# Nanobody variants against the Tdi1 immunity protein

The target is the T6SS immunity protein Tdi1 C-terminal domain-containing protein from Pseudomonadota.

Target sequence: MYHFLEEEKGKDWLDEWASITGDFDQIKAYTDLGDVFLVNSQTNEIGLLMTMANNFHEMGFTDWNEFQEVVMSNPNFQEDVVQKSFIYKVKEHCGELGDYEVYIPTPYPCLGGSGEPETHKKGDLWVYLAISSQTFAKI

Starting nanobody (VHH), numbered sequentially: QLQLVESGGGLVQAGGSLRLSCTASGSTEWMGWFRQGPGKEREFVASIDIGLGSIYYVDSVKGRFTISRDNAKNTLYLQMNSLKSEDTAVYYCAAIRRVEDGAETHWGKGTRVTVSS

Modelled complex:
């Protein structure tokens, strides 16, 4: 359900999200649903971009390893925020993700889509982040 | 480098119609139209997500504008009907292309649309 990046990538799409994400400039991980964990390289603050929800949440941590151990490993966080059970249902319909693939509801819920597991398709993370910054995030 | 060439802008009376075109020099995963009116910020108008097949419109143009694409020609169209003075703007074509470890957004130079009352 989590995919960790070895090096910060895709910086150009971050600029388009900057009205929401501010000074958070490093991607550290993404989820199967295209949510993104960011770090502010100046302060080490950790944030979560909930892409489809058009919402950015500062997590209150400054140590990435501690955040993984305390928050990302927590079963309640995995279920309530990452949506682990929902992801499992989507996998049953769509199959396994490849590298830099995410599950995307089609149509988007903000365009009248149901958001149900069976409406999801596999798409490229980077294309999804760029599209959402240009269209979905501004609706 | 991907190039986008817009055409079809011009002067038209309120209530009239125009059709904009944008030809991409290569394949894209998403194409869309934005516009910038006098003294305003650039705003989203309509888009096609080519991979997912989704079409999207801003509320102010729904029912009046129709976006479409000719896949064989890599050409995006915007049919604009029932034009109003507030549709006066420079219209920009945009496209998103997948690149190694990311995606790039490309912009056309724009085509001017003027709706006279």

Every structure described here, and every gain, loss or lack of change, is computed rather than measured.

## A103F

The A103F variant underperforms the starting design in silico. Binder Ala103 rests against Trp126 and Val127 on a target helix, but with phenylalanine there, the nanobody has no reliably modelled position on the target. A hydrophobic surface does not always welcome a larger hydrophobic partner, and this site probably lacks room for a ring.

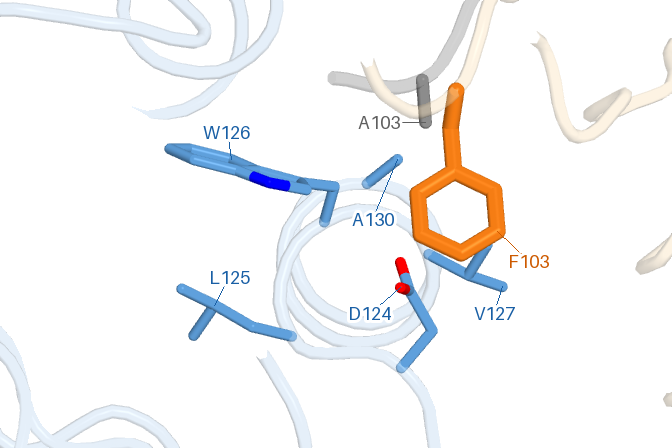
A103F overlaid on the parent pose near target Trp126, Val127 and Ala130, with the old side chain in gray, the new one in orange and target residues in blue. These views use one predicted model apiece and draw its polar contacts as dashes; the discussion ignores those that don't recur across predictions.

## T105Q

With T105Q, predicted binding stays about the same. Binder Thr105 only grazes target Gln134, whereas the longer glutamine hydrogen-bonds to it and also reaches target Glu16. The added contacts may be offset by the cost of ordering a flexible side chain and stripping away its water. The parent sequence keeps threonine.

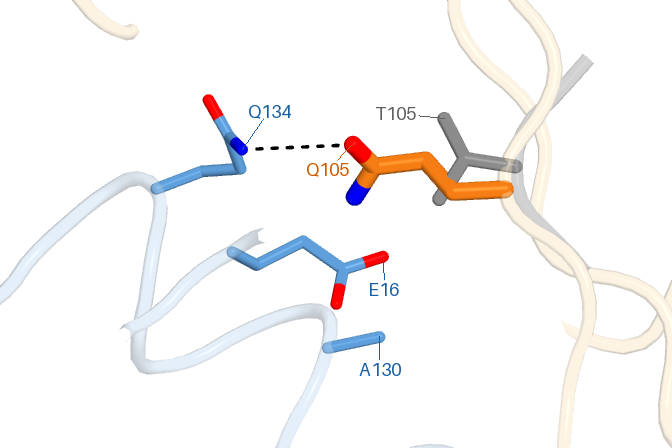
T105Q with target Glu16, Ala130 and Gln134.

## A103G

A103G is expected to reduce affinity. Glycine removes the methyl group that meets target Trp126 and Val127, and the binding pose becomes uncertain. It may also loosen the binder's loop. Since both shrinking and enlarging the side chain fare worse, alanine appears to be a good size for this space.

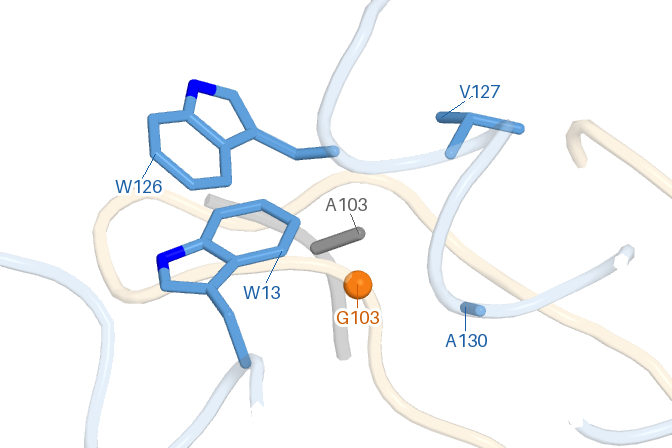
A103G beside target Trp13, Trp126, Val127 and Ala130.

## G102I

G102I gives a far poorer predicted binder. Binder Gly102 makes only glancing contact with target Trp126, yet replacing it leaves no dependable model of the complex. Glycine permits tight turns and close backbone approaches, and the β-branched isoleucine could obstruct either. A residue can matter even when it touches very little.

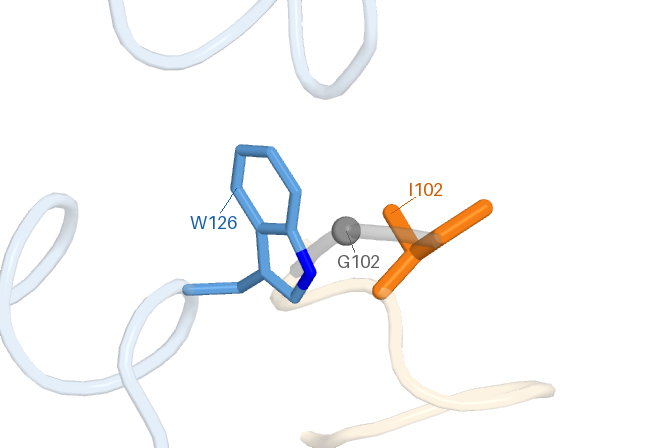
G102I placed on the parent pose, next to target Trp126.

## R98W

The R98W variant is predicted to bind far worse. Binder Arg98 does two jobs: it forms a salt bridge with target Asp124 and lies against target Trp126 and Val127. Tryptophan offers plenty of nonpolar surface, but has neither the positive charge nor the flexible reach. That mismatch may be why no convincing pose emerges.

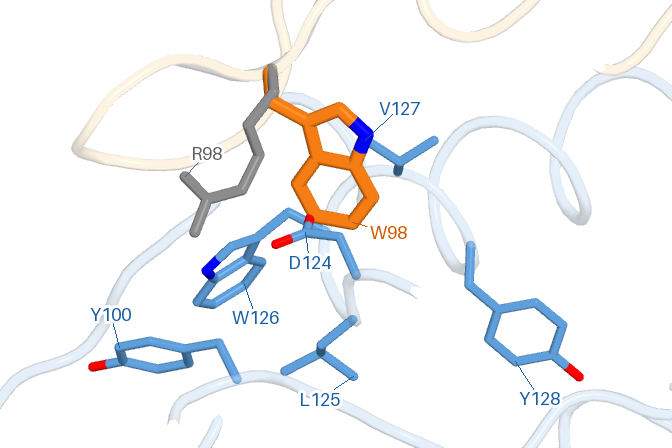
R98W superimposed on the parent pose, with target Asp124, Trp126 and Val127 among the residues shown.

## E104K

E104K outperforms the parent sequence in silico. Neither glutamate nor lysine at binder position 104 keeps a steady contact with the target, so direct contacts do not explain the result. The neighbouring binder Thr105 does gain a hydrogen bond to target Gln134. Reversing the charge might adjust the loop or suit the target's acidic character at longer range. The edit is carried forward in the parent sequence.

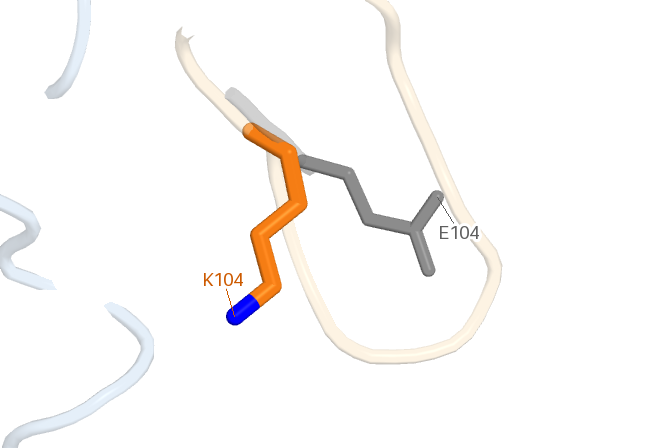
E104K, with no target residue close enough to be drawn.

## G102F

A large loss of affinity is predicted for G102F. In the updated parent sequence, Gly102 brushes target Trp13 and Trp126. Those aromatic neighbours might look like partners for phenylalanine, but the variant cannot be placed on the target with confidence. As with isoleucine, crowding or backbone strain is a plausible cause.

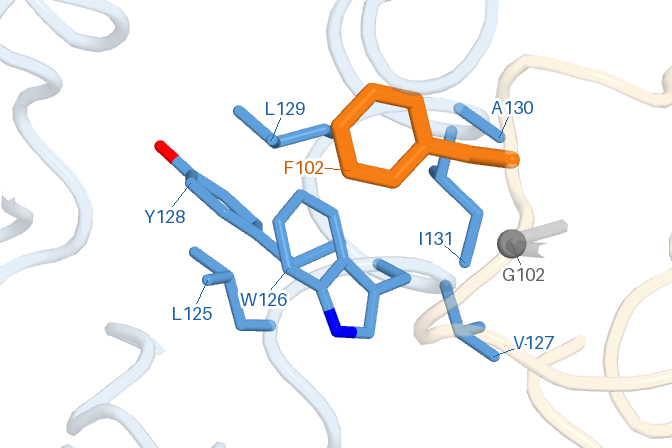
G102F overlaid on the parent pose beside the target stretch from Leu125 to Ile131.

## D101G

D101G leaves predicted affinity essentially unchanged. In this parent's model, binder Asp101 leans on target Trp13, while glycine only skims target Asp12 and Trp13. Aspartate therefore seems to contribute little overall, perhaps because a short, charged side chain is a mediocre partner for an aromatic ring. The edit is not kept.

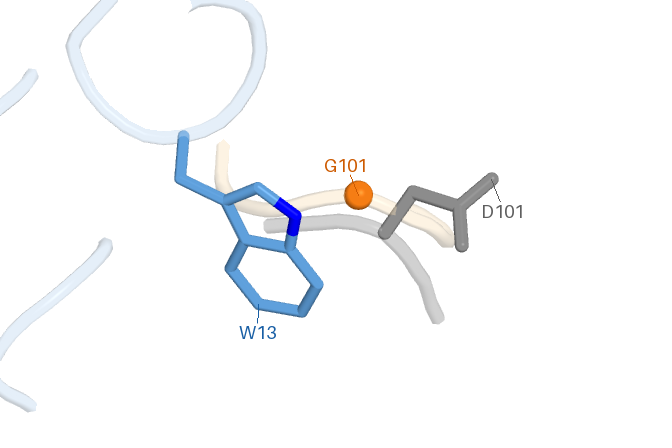
D101G next to target Trp13.

## R98Y

R98Y underperforms by a wide margin in silico. The parent's Arg98 still pairs with target Asp124 and contacts Trp126 and Val127, whereas the tyrosine variant has no trustworthy pose. A hydroxyl group can hydrogen-bond to a carboxylate but cannot form a salt bridge. Together with R98W, this suggests that aromatic bulk is no substitute for arginine's charge and shape.

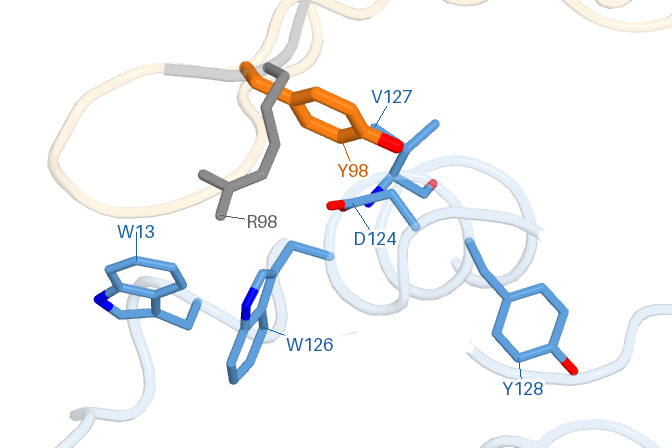
R98Y set on the parent pose near target Trp13, Asp124, Trp126, Val127 and Tyr128.

## E29Y

E29Y is expected to reduce affinity sharply. Binder Glu29 sits against target Val127, and with tyrosine the arrangement of the complex is no longer well defined. That contact alone does not explain so large an effect. The rigid ring may fit poorly where glutamate's slimmer chain can bend around the valine.

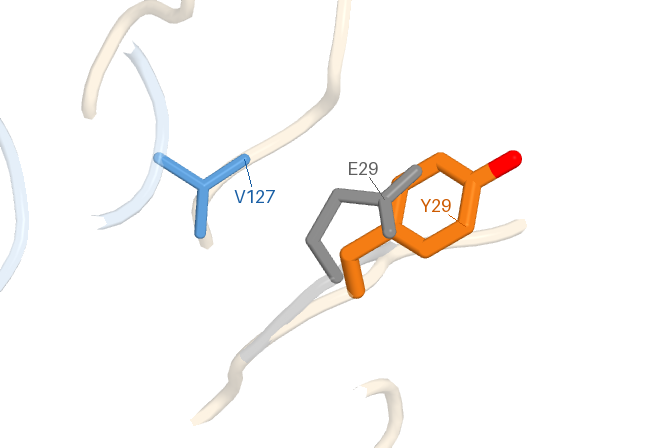
E29Y beside target Val127.

## G102R

The G102R variant is a much poorer predicted binder. Glycine's light touch on target Trp13 and Trp126 again gives way to an unresolved binding mode. Branched, aromatic and flexible charged side chains all fare badly here, which points to a need for glycine's small size or backbone freedom.

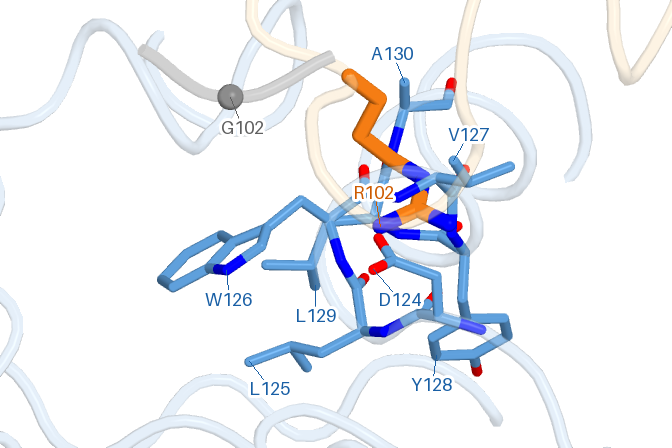
G102R overlaid on the parent pose along target residues Asp124 to Ala130.

## Y56R

Y56R is predicted to bind worse than the parent sequence. Binder Tyr56 lies against Pro107 and Leu111 in a target loop, while the arginine variant lacks a reliable pose. Aromatic rings generally sit well on proline and leucine, so the likely problem is exchanging that ring for a charged group on a nonpolar patch.

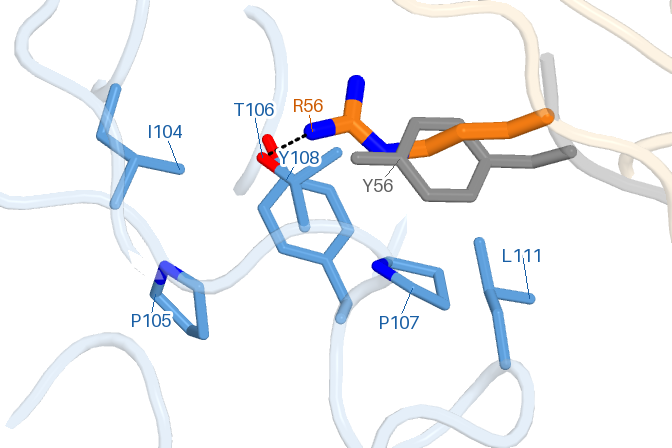
Y56R with target Ile104, Pro105, Thr106, Pro107, Tyr108 and Leu111.

## G53D

G53D is expected to enhance affinity. Binder Gly53 has no lasting contact with the target, and aspartate comes just within reach of target Lys121. No salt bridge is modelled, but loose attraction between the opposite charges may help. Aspartate could also steady the loop in which binder Leu52 makes a backbone hydrogen bond to the same lysine. G53D joins E104K in the parent sequence.

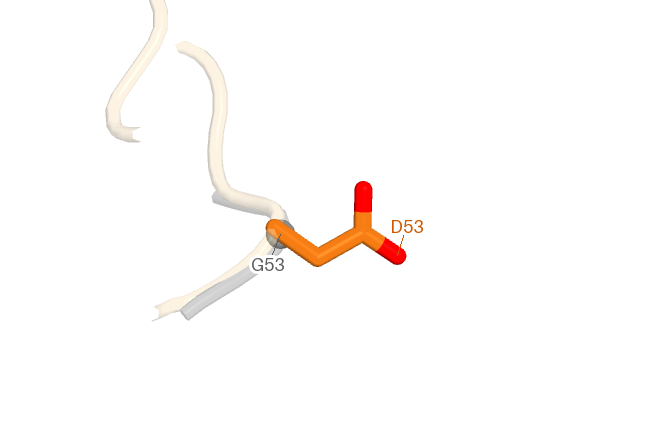
G53D, shown without target residues because none is near enough to draw.

## D101R

D101R yields a better predicted binder. In the current parent's model, Asp101 forms a salt bridge with target Lys9; arginine gives this up and settles against target Trp13. Elsewhere, binder Trp30 gains contact with target Thr135, and binder Phe44 forms a backbone-to-backbone hydrogen bond with target Lys138.

Removing aspartate with D101G is neutral, although in an earlier parent, so the benefit probably comes from something arginine adds. A cation–π interaction with the tryptophan is one possibility, and a subtle reseating of the nanobody is another. The parent sequence now includes D101R.

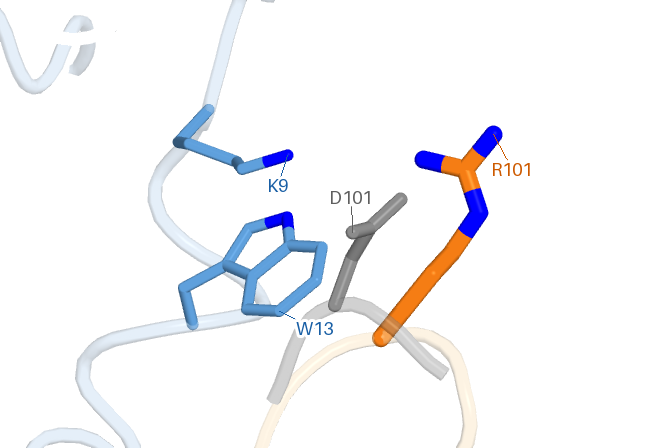
D101R with target Lys9 and Trp13.

## T105Y

T105Y underperforms the parent sequence in silico. By this stage, binder Thr105 hydrogen-bonds to target Asp15 and Gln134. Tyrosine loses those bonds, spreads over target Glu16, Ala130, Ile131 and Gln134, and hydrogen-bonds to the target's Thr135 and Ile131 backbone. Binder Lys104 also picks up target Asp12.

However, binder Trp30 loses target Thr135, and binder Arg101 leaves target Trp13. The ring seems to gain its local contacts at the expense of more useful ones, a reason to judge an edit across the whole interface. Threonine stays.

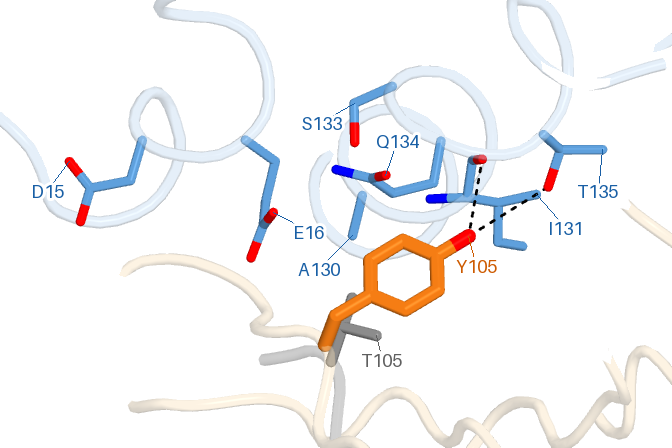
T105Y among target Asp15, Glu16, Ala130, Ile131, Gln134 and Thr135.

## D49V

With D49V, the nanobody is predicted to bind much worse. Binder Asp49 only brushes target Tyr108 and Ile131, and valine holds no steady target contact. The losses extend further: binder Trp30 parts from target Thr135, binder Phe34 parts from target Lys138, and binder Phe44 loses its backbone hydrogen bond to that lysine. Aspartate may help organize the binding face through polar interactions that valine cannot make. The edit is dropped.

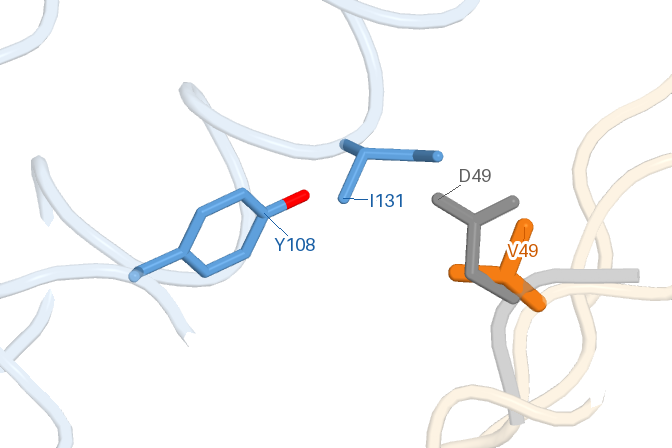
D49V near target Tyr108 and Ile131.

## The final design: G53D+D101R+E104K

The best design overall carries G53D+D101R+E104K. It is predicted to bind far better than the starting nanobody, and its interface is modelled with confidence.

Final sequence: QLQLVESGGGLVQAGGSLRLSCTASGSTEWMGWFRQGPGKEREFVASIDIGLDSIYYVDSVKGRFTISRDNAKNTLYLQMNSLKSEDTAVYYCAAIRRVERGAKTHWGKGTRVTVSS

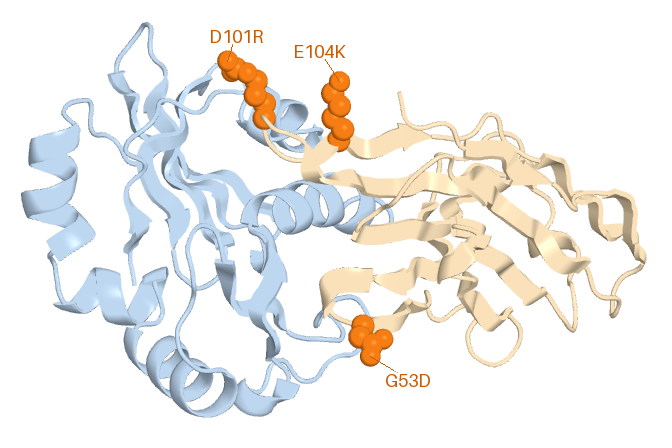
The whole final complex, with the target in pale blue, the binder in pale orange and the side chains of G53D+D101R+E104K as orange spheres.

## What this target wants from a binder

The predictions favor a close fit along the target's helical surface from Trp126 to Thr135. Binder Arg98 supplies a long, positive side chain that pairs with target Asp124 while covering Trp126 and Val127. Nearby, the preferred binder residues are glycine at 102, the small alanine at 103 and glutamate at 29. A modest polar side chain suffices at 105, where threonine hydrogen-bonds to target Asp15 and Gln134.

Aromatic and aliphatic side chains extend the modelled interface. Binder Tyr56, favored over arginine, covers the target loop at Thr106, Pro107, Tyr108 and Leu111. Binder Trp30, Phe34, Phe44, Leu52 and Ile96 also make contacts, although no variant tests them directly.

Around this core, the predictions favor arginine at 101 against target Trp13, aspartate at 53 near target Lys121, and lysine at 104. They argue against aromatic replacements at binder positions 29, 98, 102, 103 and 105, and against treating Gly102 or Asp49 as expendable simply because they make so little contact with the target.